Designing an antibody Fv against a Magnetovibrio UPF0033 protein

How can an antibody cover exposed hydrocarbon while satisfying the charged and polar groups beside it? This site on the UPF0033 domain-containing protein of Magnetovibrio sp. is largely helical, and it sets nonpolar side chains among lysines, aspartates, asparagines and serines.

Target sequence: MEKRLDLRGLSCPIPVLKANKAIRQMSAGDVLVCEVTDPASPGDFQNFCSSTGHQLISCETHDASWVLIIKLSA

Starting Fv: VH: EVQLVESGGGVVQPGGSLRLSCAASGFSVSDSILHWVRQAPGKGLEWVSVIIALVNAIYYADSVKGRFSISRDDSKNSLYLQMNSLRTEDTALYYCAKQEVILDDETDKTYPFLDVWGQGTTVTVSS VL: QSVLTQPPSASGTPGQRVTISCSGSSSIMGRLDINWYQQLPGTAPKLLIYSNNQRASGVPDRFSGSKSGTSASLAISGLQSEDEADYYCAADERNARWVFGGGTKLTVL

Predicted starting complex, target first:
């Protein structure tokens, strides 16, 4: 299962808070795709994934935004 | 029941150090947004510092940067404030506070607020 | 300057309606939602209003908040002696970095 979140225009810590909320409704192996514009978000999501055990698969840069792809672990 | 209990306040001389503790119960500090807010005698509230556990981010008020250090210990479910190079203007009642953020999925709006406060612990810096 | 300005004092008699203002620059007030906190003598602050006009759980409906232009207001109708307290407006200025107004001491005559 893949879920997409449009988190553009939101500032730290809100993108990670919304991602964490969405993850509570998801299962291991599912994929979360987050679109963000806060330059703090790539680092925030790296820290979030490191502390929770979720896998940050990719962080694609698109001009003034990022697309973060996260694979959920158990 | 969600609670915050501060301790570690006392009387110190200028230039001294003190470490405040905030014991949390009813929730986990490891996924919380926790603050120190102080109030000098007869004065208003002044924000001091925050730790945002989920992203491991820490911020300070300009008045305390380089002198104060916020930290947490998840195994003890506690928040700390290490205060160094204390000045008389640091004299205050120090509160810890928990931030809640309501995430409204229908409007995509978010509503942050400080909903749980401790009773505070008093720090007096005097010569 | 991200300063929230409140009158230092306000007063009223029981049963009256009083308002407490909170103002700031147009850049701050146009961007930020305002919270209100009550601090009874000798106690910790208590949340009254979040998101400009939303009452916190357990707060009586005689407390209300509003924001228009560069100003926010806390209104207390049916003033009671127990409302004598300090009142603070506050905002999450940036990334959980809070700013508080200077506070308004409300006296109930």
């Amino acid at each position: 299962m893949e879920k997409r979140l449009d988190l553009r225009g939101l500032s730290c810590p809100i993108p990670v808070l919304k991602a964490n909320k969405a993850i509570r409704q998801m299962s291991a192996g599912d994929v979360l795709v987050c679109e963000v514009t806060d330059p703090a978000s790539p680092g925030d999501f790296q820290n979030f994934c490191s502390s929770t055990g979720h896998q940050l698969i990719s962080c694609e840069t698109h001009d003034a935004s990022w697309v973060l792809i996260i694979k959920l672990s158990a | 029941e969600v609670q915050l209990v501060e301790s570690g306040g006392g009387v110190v001389q200028p230039g001294g150090s003190l470490r405040l503790s905030c014991a949390a119960s009813g929730f986990s500090v490891s996924d919380s947004i926790l603050h120190w807010v102080r109030q000098a005698p007869g004065k208003g509230l002044e924000w001091v510092s925050v730790i945002i556990a989920l992203v491991n981010a820490i911020y300070y008020a300009d008045s305390v940067k380089g002198r104060f250090s916020i930290s947490r210990d998840d195994s003890k479910n506690s928040l700390y404030l290490q205060m160094n190079s204390l000045r008389t203007e640091d004299t205050a009642l120090y509160y810890c506070a928990k931030q809640e953020v309501i995430l409204d999925d229908e409007t995509d709006k978010t509503y942050p607020f400080l909903d749980v406060w401790g009773q505070g612990t008093t720090v007096t810096v005097s010569s | 300057q991200s300063v929230l300005t409140q009158p230092p004092s306000a007063s009223g008699t029981p049963g009256q309606r009083v308002t407490i203002s909170c103002s700031g620059s147009s850049s701050i007030m146009g961007r930020l939602d305002i919270n209100w906190y009550q601090q009874l003598p000798g106690t910790a602050p208590k949340l009254l209003i979040y998101s400009n006009n939303q009452r916190a759980s357990g707060v009586p409906d005689r407390f209300s908040g509003s924001k228009s232009g560069t100003s926010a207001s806390l209104a207390i109708s049916g003033l009671q002696s127990e409302d004598e307290a300090d009142y603070y407006c506050a905002a999450d200025e940036r990334n959980a970095r809070w700013v508080f107004g200077g506070g308004t001491k409300l006296t109930v005559l």

All structures and changes in binding here are computational predictions, unconfirmed by measurement. Binder residues are marked VH or VL and numbered sequentially along each chain, not by an antibody scheme; unmarked residues are the target's. Each variant is made from, and compared with, the parent sequence, meaning the best design so far.

Problem 1. Can I order VH V101F with VH L103A without worrying about losing binding? Solution. No, predicted binding drops sharply. In the parent, VH V101 rests on L17, while VH L103 lies against L17, K18 and K21. The variant has no reliable pose. Alanine may uncover that patch, or phenylalanine may crowd it.

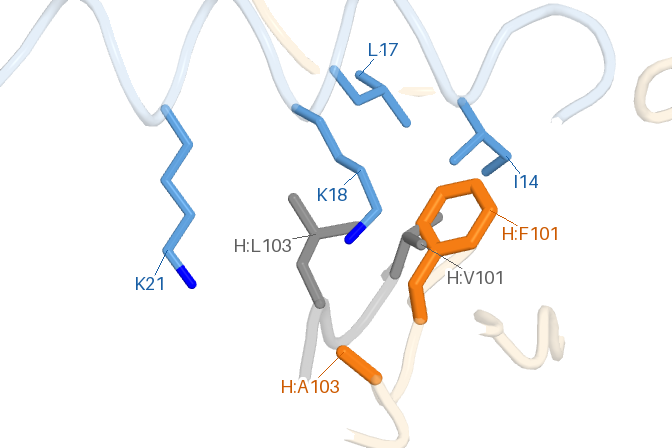
VH V101F and VH L103A are shown with old side chains gray, new ones orange, and target I14, L17, K18 and K21 blue. These views use one predicted model apiece and draw its polar contacts as dashes; some don't hold up in repeat predictions, and the text doesn't count them.

Problem 2. In the model, do VH V55R, VH L103D and VH D104Q tighten or loosen the complex? Solution. They loosen the modelled complex greatly, leaving its geometry uncertain. VH V55 originally sits against V16 and D44, whereas VH D104 only grazes K18. Putting charges at two nonpolar packing positions, VH 55 and VH 103, is the likelier cost.

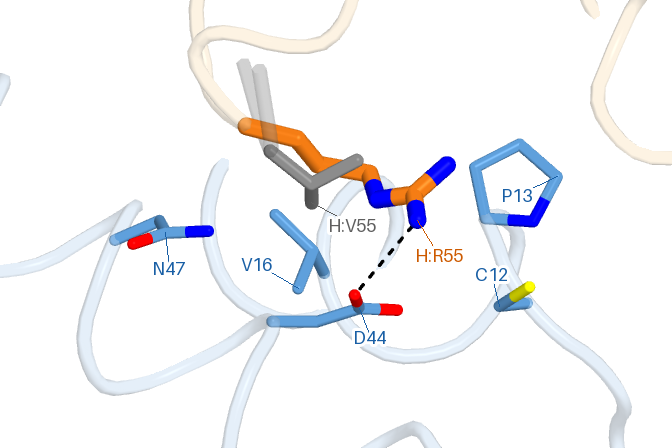
VH V55R is shown with target C12, P13, V16, D44 and N47.

Problem 3. Does the variant with VH L103V and VL N95Q bind more tightly than the parent sequence? Solution. No, predicted binding is far weaker, and no dependable pose emerges. Valine stays nonpolar but may not span L17, K18 and K21 as leucine does. Lengthening VL N95, which touches C12, could also contribute.

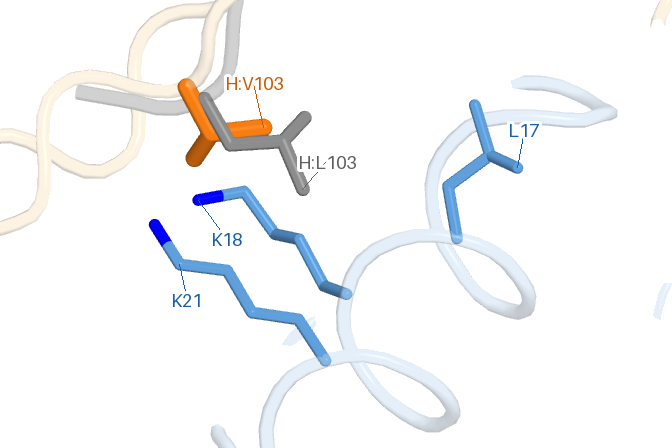
VH L103V is laid onto the parent's pose beside target L17, K18 and K21.

Problem 4. Do VH V55T and VH L103K leave affinity intact? Solution. No, computed affinity falls steeply. The variant cannot be placed with confidence, but the parent suggests two reasons: threonine brings a hydroxyl toward nonpolar V16, and lysine brings positive charge toward K18 and K21.

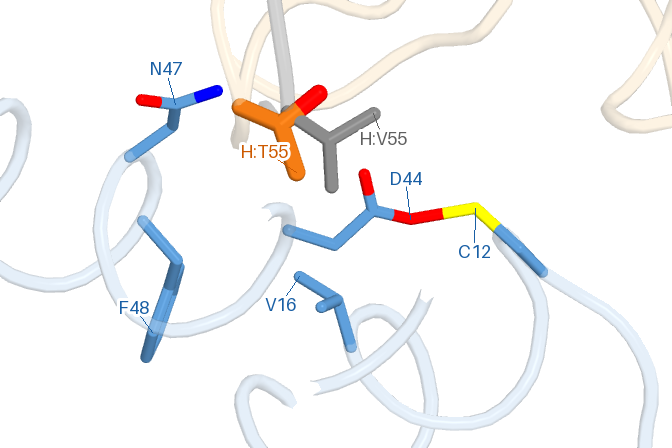
VH V55T is shown with target V16, D44, N47 and F48.

Problem 5. Determine whether the variant with VH Y59F, VH L103E and VH T110L retains, exceeds or falls short of the parent's binding. Solution. It is predicted to fall far short, with no trustworthy pose. In the parent, VH Y59 brushes C12 and VH T110 meets I14. Glutamate at VH 103 might seem suited to the nearby lysines, but it may sacrifice leucine's packing against L17 and their hydrocarbon stems.

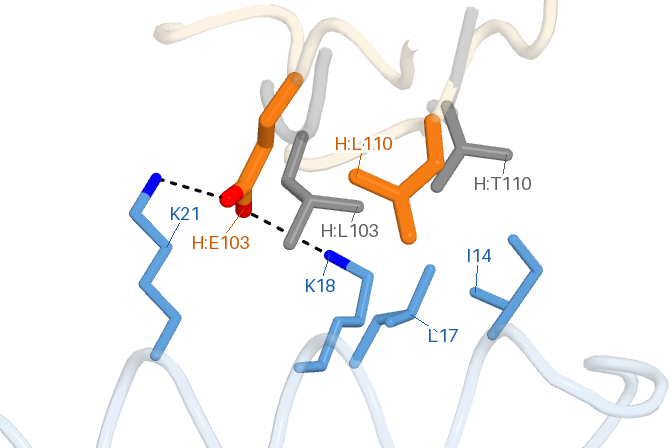
VH L103E and VH T110L appear with target I14, L17, K18 and K21.

Problem 6. What do VH L54R, VH D104N and VH D105F do to affinity? Solution. They greatly reduce predicted affinity, and the new contacts are unresolved. VH L54 originally lies against N20 and F48, where arginine may fit poorly. Phenylalanine also cannot keep the salt bridge from VH D105 to K21.

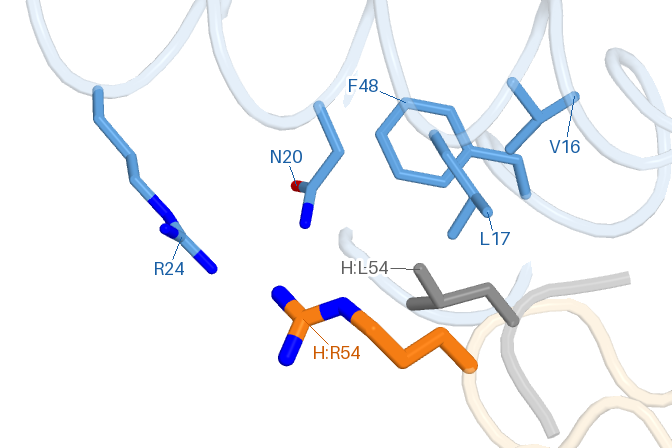
VH L54R appears with target V16, L17, N20, R24 and F48.

Problem 7. Can I order VH V55H, VH L103Y and VH T110V together without risking binding? Solution. No, binding is expected to drop severely, and no clear pose is found. Polar rings replace aliphatic side chains beside V16 and L17, plausibly disturbing both patches. The effect of losing threonine's hydroxyl near I14 cannot be separated out.

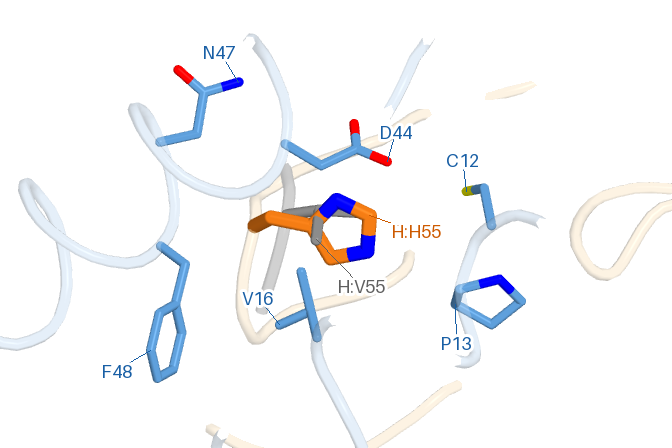
VH V55H appears with target P13, V16, D44 and N47.

Problem 8. In the model, do VH V55I, VH N56Q and VL R97M tighten or loosen the complex? Solution. They tighten the modelled complex. VH I55 keeps valine's contacts with V16 and D44 and its backbone hydrogen bond to N47. VH N56 has no steady contact, but the longer glutamine lies against N47 and hydrogen-bonds to that residue's backbone and to S51. The VH L54 backbone also gains a bond to S51. This network plausibly explains the gain, since VL 97 makes no steady contact before or after. All three mutations enter the parent sequence.

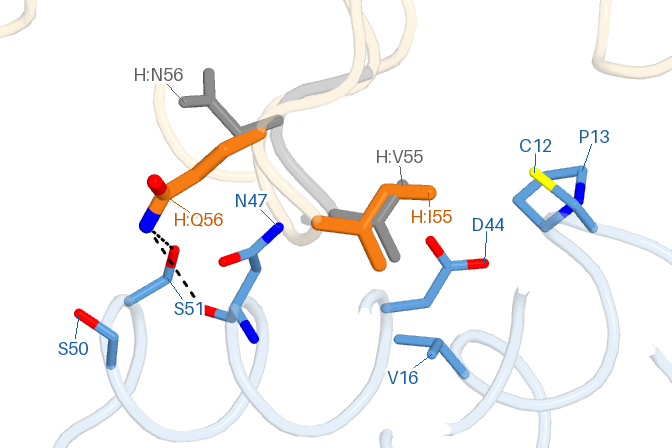
VH V55I and VH N56Q appear with target V16, D44, N47 and S51.

Problem 9. Does the variant with VH L103F, VH P112Q and VL D92T bind more tightly than the parent sequence? Solution. Yes, it is predicted to bind more tightly. VH F103 loses leucine's backbone hydrogen bond to K21 but covers I14 as well as L17, K18 and K21. VH Q112 also reaches I14, unlike proline. VL 92 has no steady contact in either form, yet nearby VL R94 gains a salt bridge to D38, and VL N95 a backbone-to-backbone hydrogen bond with C12. Broader packing and a better seated VL loop may both help. All three mutations carry forward.

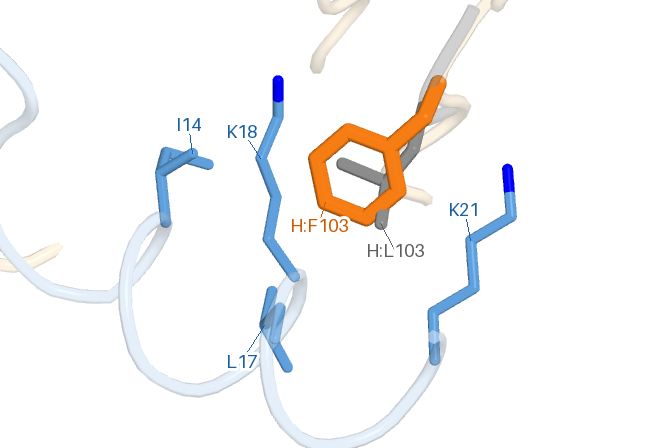
VH L103F is shown with target I14, L17, K18 and K21.

Problem 10. Do VH A57K and VH D105W leave affinity intact? Solution. Predicted affinity actually increases. VH K57 forms a salt bridge with D44, where alanine has no steady contact. VH W105 trades aspartate's salt bridge to K21 for packing against L5, K18 and K21, its broad ring presumably suiting the lysine stems. Elsewhere, VH I55 gains P13, while VH L54 loses its packing against V16 and VL N95 its packing against C12. Both mutations join the parent sequence.

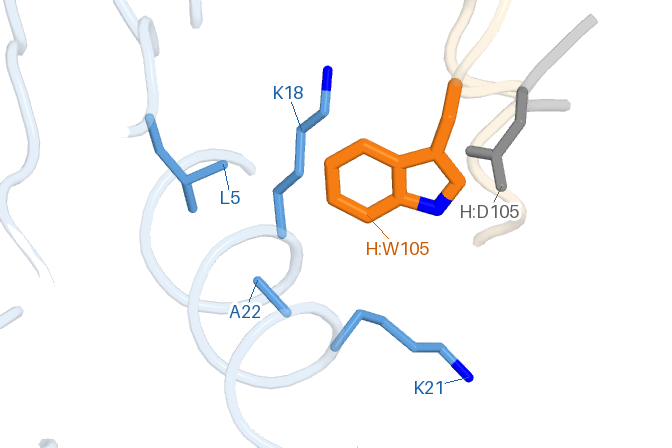
VH D105W is shown with target L5, K18, K21 and A22.

Problem 11. Determine whether the variant with VH I55H, VH Q112N and VL R94N retains, exceeds or falls short of the parent's binding. Solution. It falls far short in the prediction and lacks a settled pose. Histidine may suit P13 and V16 poorly, the shorter VH N112 may miss I14, and neutral VL N94 cannot form the salt bridge to D38.

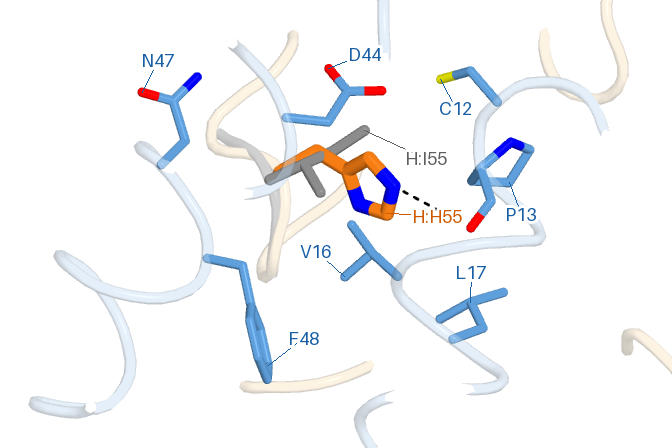
VH I55H is shown with target P13, V16, D44 and N47.

Problem 12. What do VH L54R, VH F103Y and VL N95F do to affinity? Solution. They reduce computed affinity drastically, leaving no reliable structure to inspect. Charge beside F48, a hydroxyl on the ring covering I14 and L17, and bulk where the VL N95 backbone meets C12 are all possible causes.

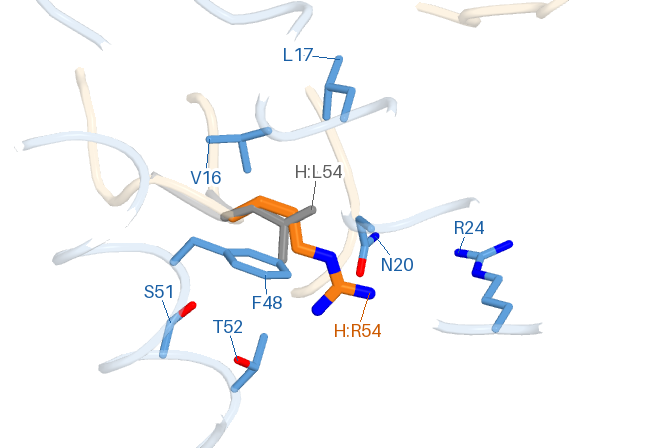
VH L54R is shown with target N20, R24, F48 and S51.

Problem 13. Can I order VH I33V with VH L54Y and expect binding to hold? Solution. No, predicted binding drops. VH Y54 keeps leucine's contacts, adds L17 and T52, and hydrogen-bonds to N20 and R24. However, VH Q56 loses its bond to the N47 backbone, and VH V101 loses L17. VH I33 skims P13 and L17, and valine only L17. The larger ring may gain its contacts at its neighbours' expense.

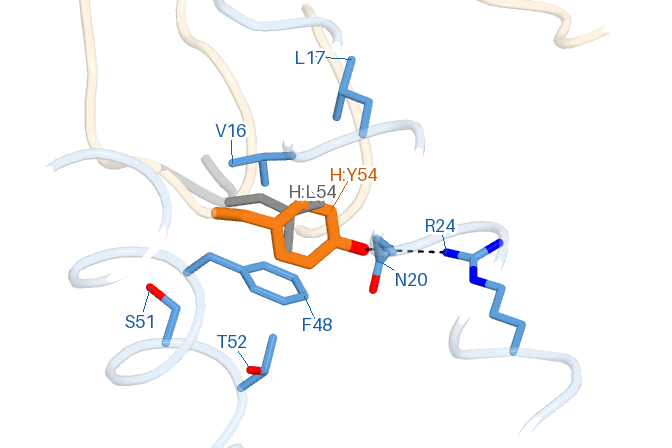
VH L54Y appears with target L17, N20, R24, F48 and T52.

Problem 14. In the model, do VH W105D and VL N95K tighten or loosen the complex? Solution. They loosen the modelled complex. Aspartate restores the K21 salt bridge but gives up tryptophan's packing against L5, K18 and K21, and VH I55 loses P13. VL K95 keeps the backbone bond to C12 and adds packing there, so the missing tryptophan is the likelier cause.

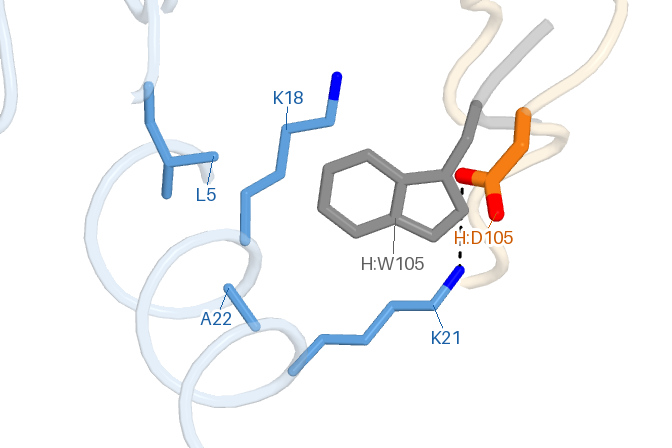
VH W105D appears with target L5, K18, K21 and A22.

Problem 15. Does the variant with VH I55V and VL R94L bind more tightly than the parent sequence? Solution. No, predicted binding is weaker. VH V55 and VL A96 both lose hold of P13, and VL L94 merely brushes S11 and C12 instead of pairing with D38. The VH L54 backbone switches its hydrogen bond from S51 to the F48 backbone. Thinner packing and the lost salt bridge may both matter.

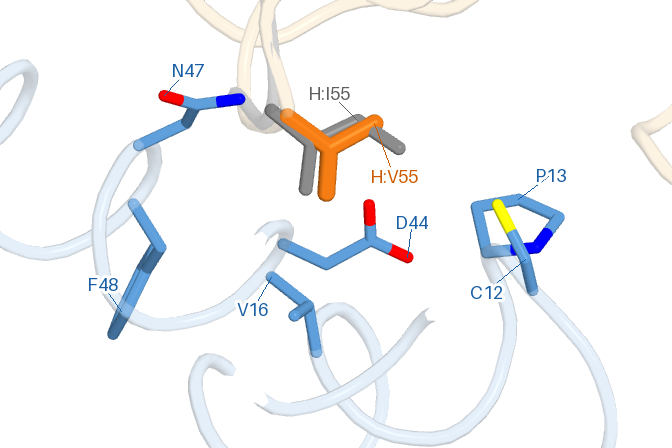
VH I55V appears with target P13, V16, D44 and N47.

Problem 16. Do VH D108W and VL R94Y leave affinity intact? Solution. No, modelled affinity drops steeply, although both rings make contact. VH W108 lies against K18 and bonds to it through its own backbone. VL Y94 touches S11, C12 and D38 and hydrogen-bonds to D38. These contacts apparently cannot replace the salt bridges from VH D108 to K18 and from VL R94 to D38.

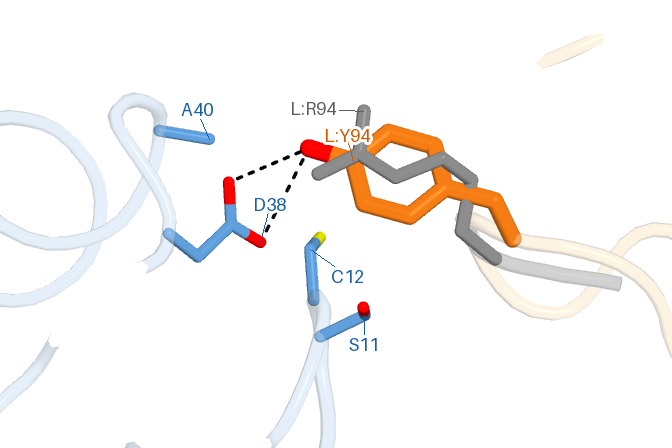
VL R94Y appears with target S11, C12, D38 and A40.

Problem 17. Determine whether the variant with VH F103Y, VH D108N and VH Q112R retains, exceeds or falls short of the parent's binding. Solution. It is predicted to fall far short, with no convincing pose. Tyrosine adds a hydroxyl at a packed surface, asparagine removes the charge paired with K18, and arginine replaces a neutral neighbour of I14. The more positive loop may also be repelled by the target's lysines.

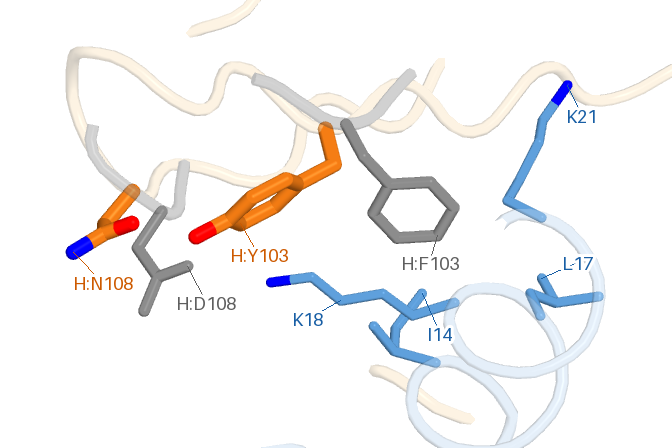
VH F103Y and VH D108N are laid onto the parent's pose beside target I14, L17, K18 and K21.

The best design is the variant from Problem 10, which has a confidently modelled interface and is predicted to bind far better than the start. It carries V55I, N56Q, A57K, L103F, D105W and P112Q in VH, and D92T and R97M in VL.

Final Fv: VH: EVQLVESGGGVVQPGGSLRLSCAASGFSVSDSILHWVRQAPGKGLEWVSVIIALIQKIYYADSVKGRFSISRDDSKNSLYLQMNSLRTEDTALYYCAKQEVIFDWETDKTYQFLDVWGQGTTVTVSS VL: QSVLTQPPSASGTPGQRVTISCSGSSSIMGRLDINWYQQLPGTAPKLLIYSNNQRASGVPDRFSGSKSGTSASLAISGLQSEDEADYYCAATERNAMWVFGGGTKLTVL

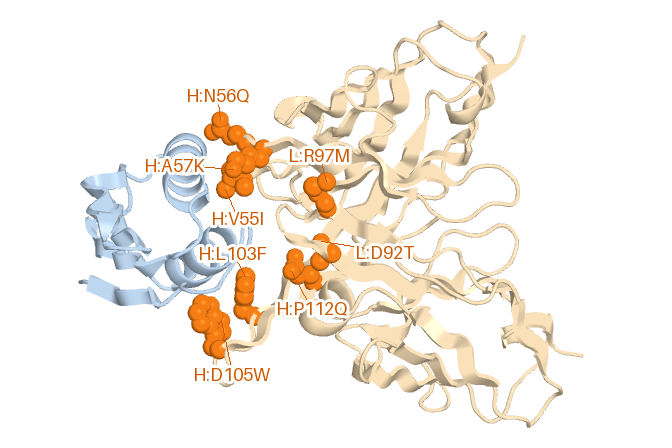
The final complex shows the target in pale blue, the binder in pale orange, and side chains that differ from the start as orange spheres.

What does this target want? Every variant combines mutations, so preferences at single positions are inferences. In CDR-H3, the predictions favor phenylalanine at VH 103 and tryptophan at VH 105, together covering L5, I14, L17, K18 and K21. VH V101 supports them on L17, as do VH T110 and VH Q112 on I14. In CDR-H2, they favor aliphatic VH I52, VH L54 and VH I55 across P13, V16 and F48, with glutamine at VH 56 to hydrogen-bond to N47 and S51. Around this packing they favor complementary charges: VH K57 with D44, VH D108 with K18, and VL R94 with D38. VL N95 and VL A96 hold the loop at C12 and P13.

The predictions disfavor variants with small, charged or hydroxyl-bearing side chains at VH 103, polar ones at VH 55, arginine or tyrosine at VH 54, or neutral replacements for VH D108 and VL R94. They also caution against adding bulk that gains contacts while costing existing ones nearby.